Designing a minibinder for a response regulatory domain

The target is a response regulatory domain-containing protein from Hymenobacteraceae, possibly just one domain of it.

Target sequence: MKTYLIDDDTLSTYLTEQLLRAEGFSNTINTFDSAQQALQQLVEDKDKAAPQVVFLDLNMPAMNGWEFLDALAPYEGELLGHCHIYILTSSLALADLEKSKSYDLVSGLIHKPIDIEEIRAIQSQLEEEDTSSNCVQG

Starting binder sequence: GLSPEEREQRRLAREARPALAELRELFREGPEKTAMSARTLRNMEAVAATAPLPILKEMLRRVREGIREAR

Predicted structure:
């Protein structure tokens, strides 16, 4: 499961990445310490290798997580249903939860650091969606 | 002799050992005394034994800062 991890905090990135790998969530994790760099890469990959999951921190210098989401609007038609964004935040503000619901690409808002139970829930949800498109190839 | 990669790995492990030992002692302080969430401490503890030295040093820096802020 191709995964982007967008967070400018090196320790937070390491903790999240190690937990994802230990749970077998993904062997393909691209980490970005800049929302702008991640946006650039996602736009380049959208047609051939878009990530299935994006973990997105809100609080980043220059381009924050909300601005990243706004910049994805032109590509929403290609990403919806295939790319699932989970917001990671160090503070669970009710306003952020409410705001996240206005973004169709956002599948959830999670308090950092992500927990094993949350990783397994995401994995189960995405596997359930993939099996609904089950195809027999011969 | 050891290969260059093997020598570097042994050097890093030697430098990491006191950092890991100190970090494990600090983890026992808990969330209140470190101003860190239990989830963050648990995640740090789960990966600390295999973390590269720069990551161990960053963990130490943050836990020590949390302890100072909690006082």
């Amino acid at each position: 499961m191709k995964t982007y991890l967008i967070d400018d905090d090196t320790l937070s990135t390491y903790l999240t990445e190690q937990l994802l790998r230990a749970e077998g969530f993904s062997n393909t994790i691209n980490t970005f310490d800049s929302a702008q760099q991640a946006l650039q890469q996602l736009v380049e990959d959208k047609d051939k290798a878009a990530p299935q999951v994006v973990f997105l921190d809100l609080n980043m210098p220059a381009m924050n997580g909300w601005e990243f989401l706004d910049a994805l609007a032109p590509y929403e038609g290609e990403l919806l249903g295939h790319c699932h964004i989970y917001i990671l935040t160090s503070s669970l503000a009710l306003a952020d939860l409410e705001k996240s619901k206005s973004y169709d690409l956002v599948s959830g808002l999670i308090h950092k650091p992500i927990d094993i139970e949350e990783i397994r829930a995401i994995q189960s949800q995405l596997e359930e969606e993939d099996t609904s498109s089950n195809c027999v190839q011969g | 002799g050891l290969s260059p990669e093997e020598r570097e790995q042994r050097r890093l492990a030697r430098e990491a050992r006191p950092a890991l030992a100190e970090l494990r002692e600090l983890f026992r302080e808990g969330p209140e005394k470190t101003a860190m969430s239990a989830r963050t401490l648990r995640n740090m503890e789960a990966v600390a034994a295999t973390a590269p030295l720069p990551i161990l040093k960053e963990m130490l820096r943050r836990v020590r800062e949390g302890i100072r802020e909690a006082r």

All structures and shifts in binding described here are computer predictions, and none comes from an experiment.

Round 1. With the starting binder as the parent sequence, what does P to I at loop position 52 do?

Result: Predicted affinity falls sharply. The binder's proline rests against target Y14, and with isoleucine the binder cannot be placed reliably. Proline's rigid ring may hold the loop in shape.

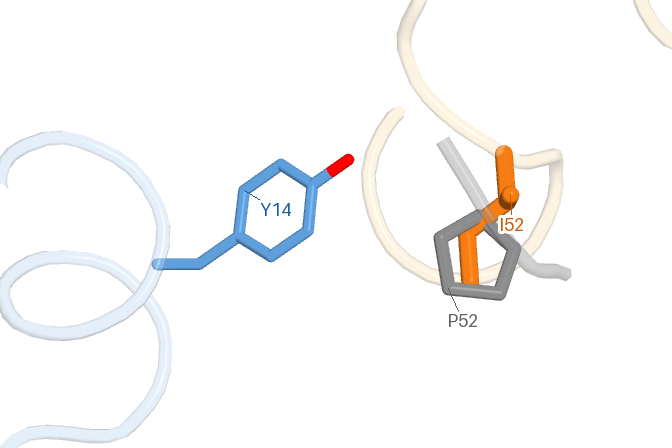
P to I at position 52 near target Y14, with the old side chain gray, the new one orange and the target blue. Here and below, any dashes link polar atoms that lie close in one sampled model; the description keeps to bonds found in a majority of the models.

Round 2. What about M to Q at position 59, in the binder's helix 3?

Result: There is a large fall in predicted affinity. M59 touches target L11, while the variant has no dependable binding arrangement. A polar amide probably makes a poor partner for leucine.

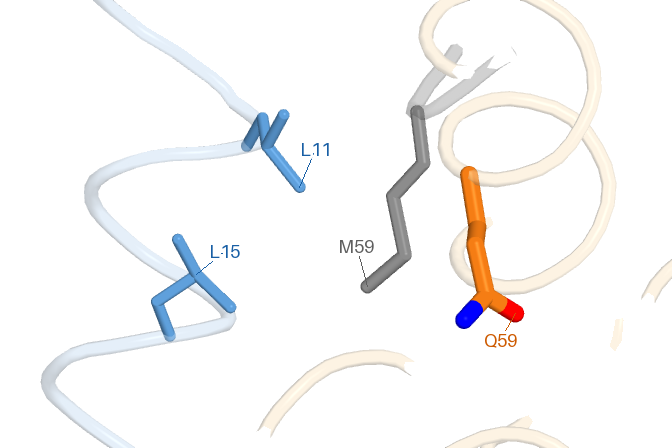
M to Q at position 59, overlaid on the parent's pose, with target L11 and L15.

Round 3. How does the binder fare with V to Y at position 47 and A to V at position 51?

Result: Predicted affinity drops steeply. In the parent sequence, V47 in helix 2 meets target Y14 and Q18, and loop residue A51 also meets Y14. The variant's placement is uncertain, and either larger side chain might crowd this area.

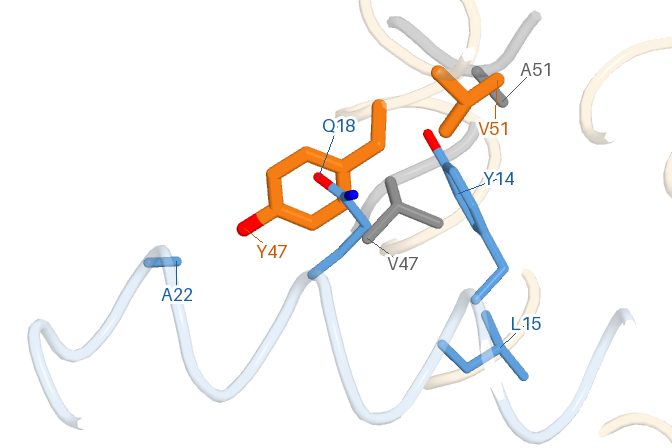
V to Y at position 47 and A to V at position 51, overlaid on the parent's pose, with target Y14, L15 and Q18.

Round 4. What follows from R to Y at position 42, in helix 2, with A to D at position 51?

Result: Predicted affinity falls a long way, and no clear complex emerges. Binder R42 has no steady target contact to lose. A charge where A51 meets target Y14 is therefore the likelier cause, though the two changes are not separated.

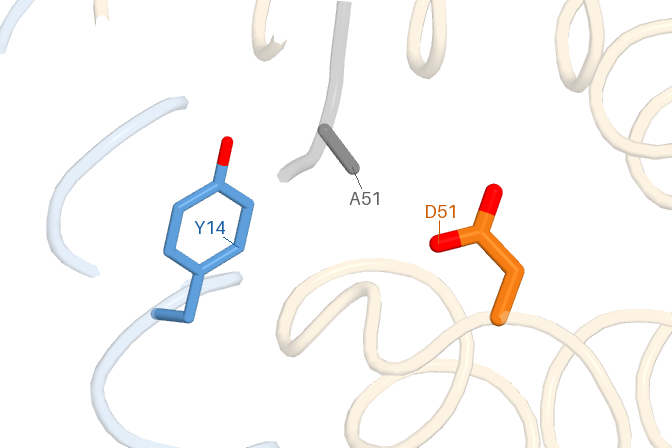
A to D at position 51, overlaid on the parent's pose, with target Y14.

Round 5. What happens with R to E at position 39 and R to H at position 62?

Result: Predicted affinity falls. Binder R39, in helix 2, forms salt bridges with target D115 and E118 and a hydrogen bond to the backbone of P113. Binder R62, in helix 3, pairs with target D9 and touches L11. The variant's contacts are uncertain, but less positive charge plausibly suits these acidic residues poorly.

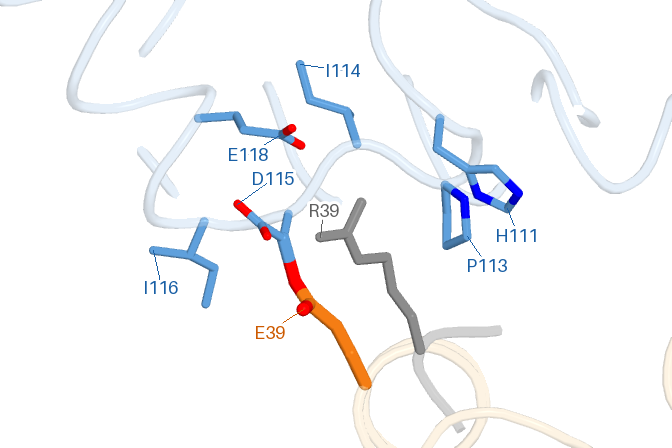
R to E at position 39, with target P113, D115 and E118.

Round 6. How does M to F at position 59 compare with the parent sequence?

Result: Predicted affinity is far lower, with no reliable placement of the binder. Phenylalanine is hydrophobic, so that property alone seems insufficient beside target L11. Together with round 2, this suggests a need for a chain that is both nonpolar and flexible.

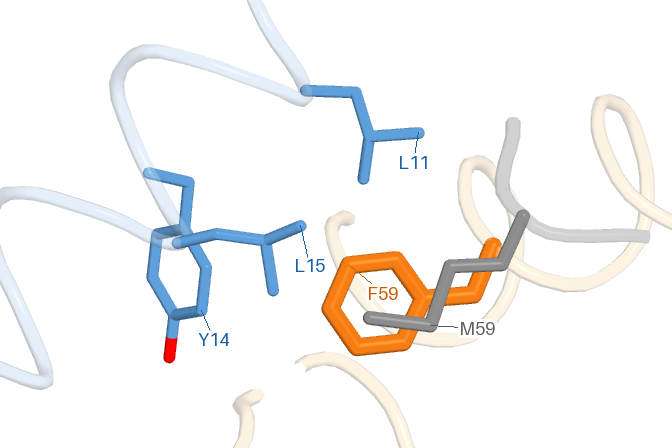
M to F at position 59, with target L11, Y14 and L15.

Round 7. What comes of R to V at position 39 with I to Y at position 55, in helix 3?

Result: Predicted affinity holds about level, and the parent sequence stays. V39 still touches target P113 and D115 but lacks arginine's salt bridges and hydrogen bond. Y55 keeps the contact with target Y14 and adds T10. Elsewhere, binder N43 gains target L19, while binder V47 loses Y14. The gains may offset the losses.

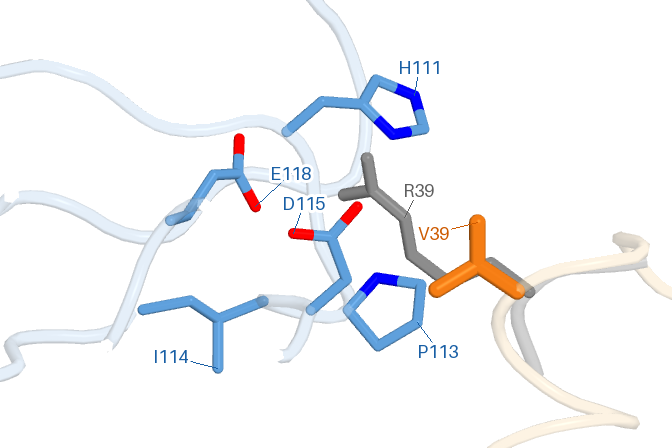
R to V at position 39, with target P113, D115 and E118.

Round 8. What is the effect of A to L at position 51 plus R to E at position 62?

Result: Predicted affinity falls heavily, leaving the bound arrangement unclear. Glutamate could repel target D9, the partner of binder R62, and leucine could be too bulky where alanine meets target Y14. Either or both may be responsible.

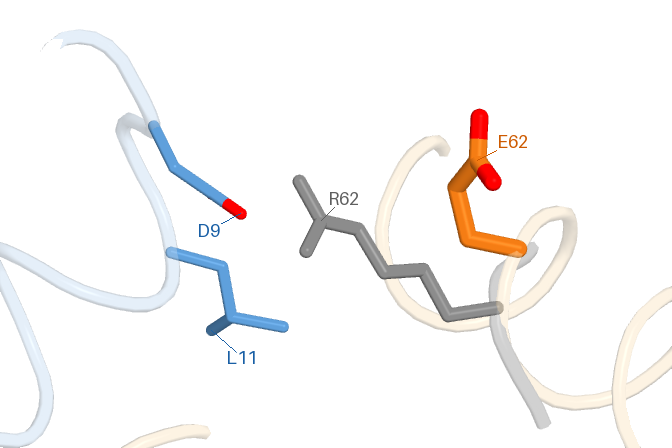
R to E at position 62, overlaid on the parent's pose, with target D9 and L11.

Round 9. What do R to M at position 39 and M to F at position 44, both in helix 2, bring?

Result: The pair lowers predicted affinity. M39 keeps only a contact with target P113. F44 retains methionine's contact with target L15 and adds L11, while binder I55 gains target T10 and L11. The extra packing may fail to repay the lost polar bonds, or the ring itself may fit poorly.

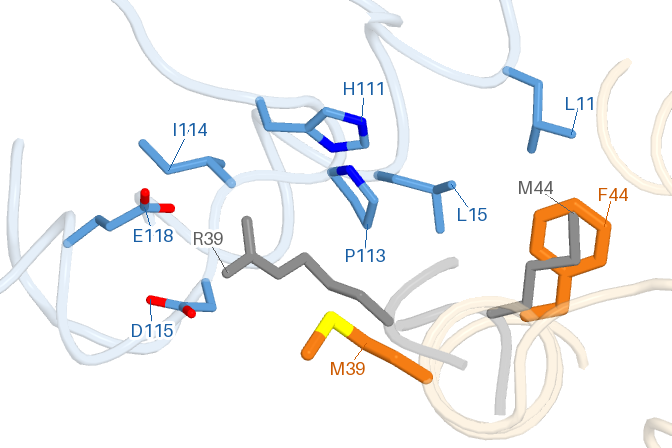
R to M at position 39 and M to F at position 44, with target L11, L15, P113, D115 and E118.

Round 10. Still working from the starting binder, what about N to Q at position 43 and A to V at position 48?

Result: Predicted affinity rises, and this becomes the parent sequence. N43, in helix 2, only grazes target L15, L19, P113 and I114, whereas Q43 lies against P113 and hydrogen-bonds to the backbone of I114. Loop position 48 has no steady target contact either way. Glutamine's longer reach is a plausible explanation, although neither change is tested alone.

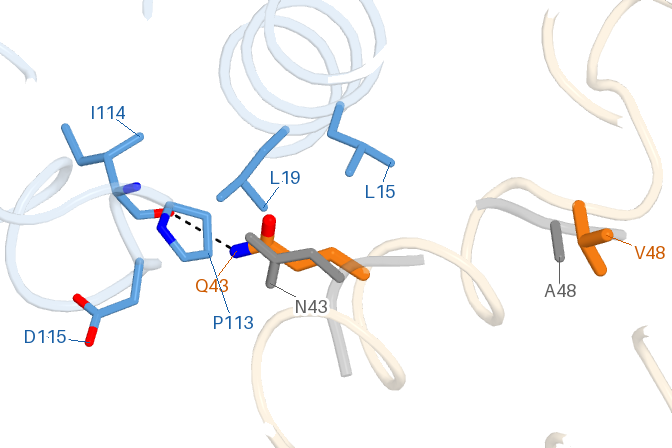
N to Q at position 43 and A to V at position 48, with target L15, L19, P113 and I114.

Round 11. What does I to V at position 55 do?

Result: Predicted affinity is essentially unchanged, and I55 is kept. Both side chains touch target Y14, so isoleucine's extra carbon appears to matter little.

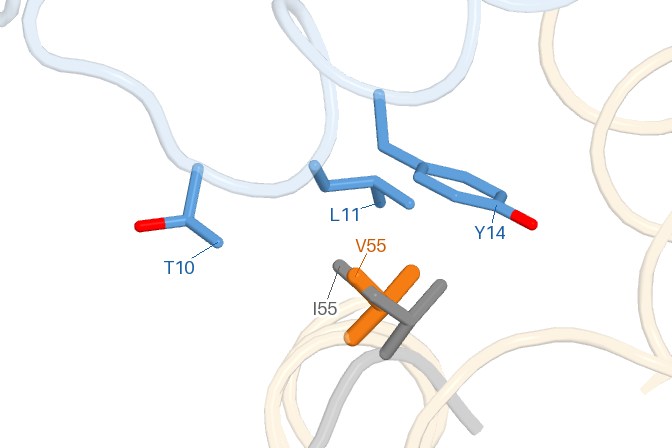
I to V at position 55, with target T10, L11 and Y14.

Round 12. How do R to Q at position 39 and A to E at position 51 play out?

Result: A steep fall in predicted affinity follows, without a trustworthy model of the complex. Glutamine cannot form salt bridges with target D115 and E118, and glutamate brings bulk and charge toward target Y14. Every variant replacing binder A51 has fared much worse, but always alongside another change.

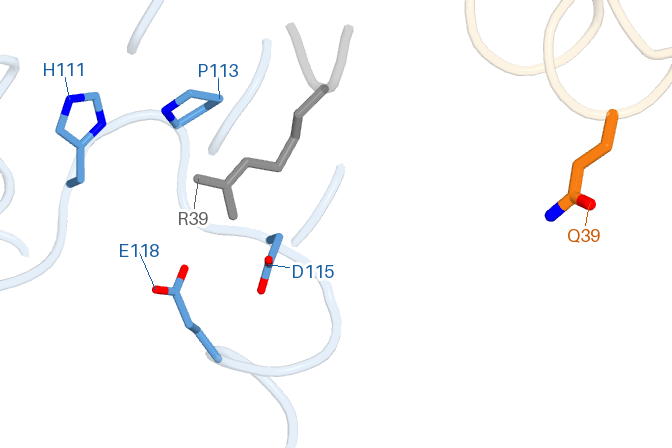
R to Q at position 39, overlaid on the parent's pose, with target P113, D115 and E118.

Round 13. What happens with T to F at position 40, in helix 2?

Result: This raises predicted affinity, and F40 joins the parent sequence. Threonine only brushes target P113, while phenylalanine sits against L11, L15 and P113. The ring seems to fill a hydrophobic patch spanning the target's helix and neighboring loop.

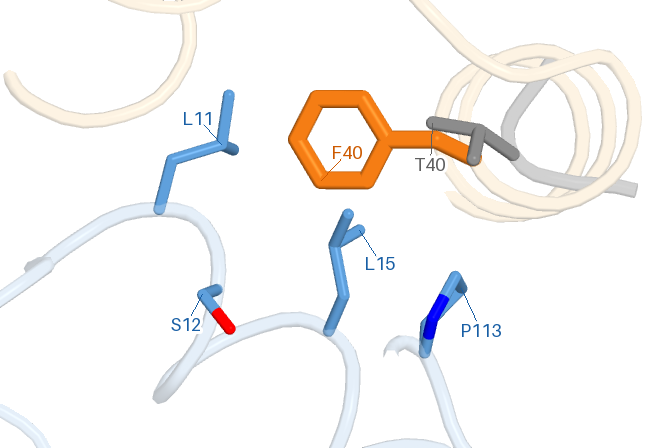
T to F at position 40, with target L11, S12, L15 and P113.

Round 14. What comes of Q to Y at position 43 together with P to I at position 52?

Result: Predicted affinity falls sharply, and the binder's position becomes uncertain. In the parent sequence, Q43 touches target L15 and P113 and bonds to the I114 backbone, while P52 meets target Y14. The proline change alone causes a large fall in round 1, so this says little about tyrosine.

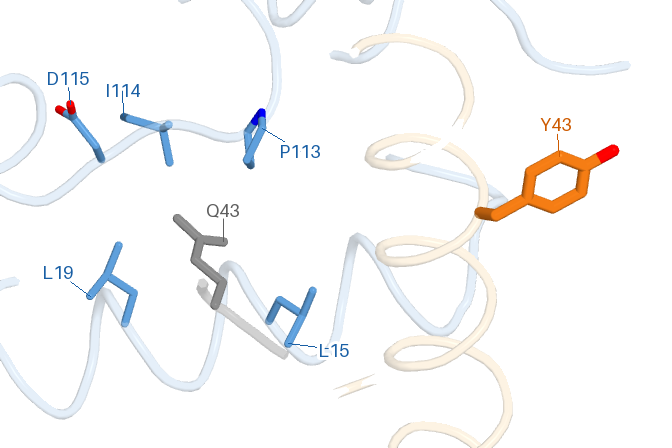
Q to Y at position 43, overlaid on the parent's pose, with target L15, P113 and I114.

Round 15. How does the binder respond to V to A at position 47?

Result: Predicted affinity stays about the same, and V47 remains. Valine contacts target Y14 and Q18, whereas alanine only skims Y14 and L15. Binder M44 also loses its contact with target L15. These contacts appear dispensable in this parent sequence.

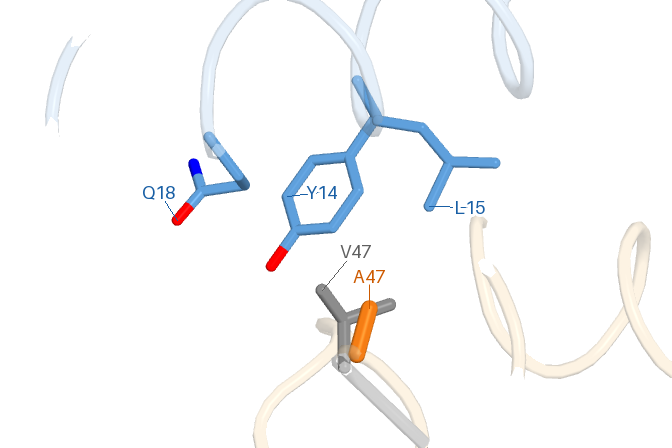
V to A at position 47, with target Y14, L15 and Q18.

Round 16. What follows from the loop changes T to V at position 34 and M to I at position 36?

Result: Predicted affinity rises, and both are carried forward. Neither position steadily touches the target before or after, although binder V47 gains a contact with target L15. The contacts offer no direct explanation, and the effect may come through the loop's shape.

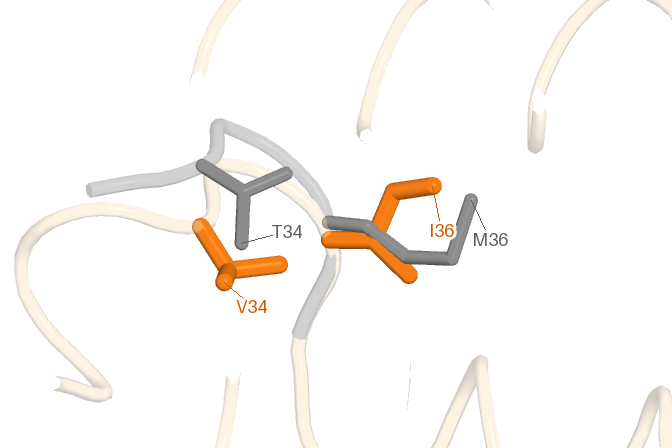
T to V at position 34 and M to I at position 36, with no target residue close enough to show.

Round 17. What is the effect of F to N at position 40 with M to I at position 59?

Result: Predicted affinity falls, so neither change is kept. N40 touches target P113 but gives up L11 and L15, while I59 preserves the contact with target L11. Losing the ring is a likely cause, in line with round 13, though isoleucine may contribute.

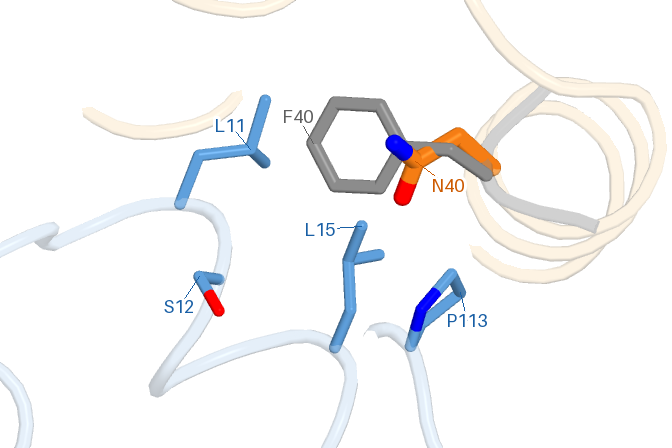
F to N at position 40, with target L11, S12, L15 and P113.

The best design is the parent sequence from round 16, with predicted affinity far above that of the start. It carries T to V at position 34, M to I at position 36, T to F at position 40, N to Q at position 43 and A to V at position 48.

Final binder sequence: GLSPEEREQRRLAREARPALAELRELFREGPEKVAISARFLRQMEAVVATAPLPILKEMLRRVREGIREAR

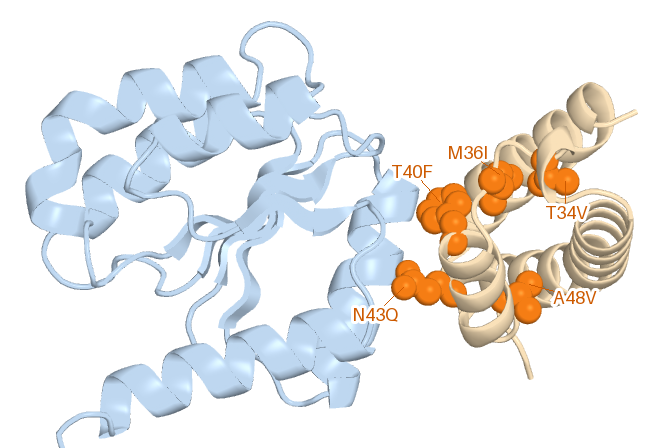
The final complex, with the target pale blue, the binder pale orange and side chains that differ from the start as orange spheres.

The predictions favor a binder that covers the target's L11, Y14, L15 and P113 with nonpolar side chains and supplies polar partners around them. The clearest gain comes from a large hydrophobic ring, phenylalanine, at binder position 40. Glutamine at 43 reaches the target's I114 backbone, while arginine at 39 pairs with target D115 and E118, and arginine at 62 with D9. Flexible, nonpolar methionine at 59 suits target L11, and proline at 52, probably with a small residue at 51, suits target Y14. Binder positions 47 and 55 tolerate smaller nonpolar side chains, while V34, I36 and V48 accompany gains without steady contacts of their own.

The predictions argue against isoleucine at binder position 52 and glutamine or phenylalanine at 59. Less firmly, because the evidence comes from paired changes, they discourage bulk or charge at 51, a small polar residue at 40, and acidic residues at 39 or 62.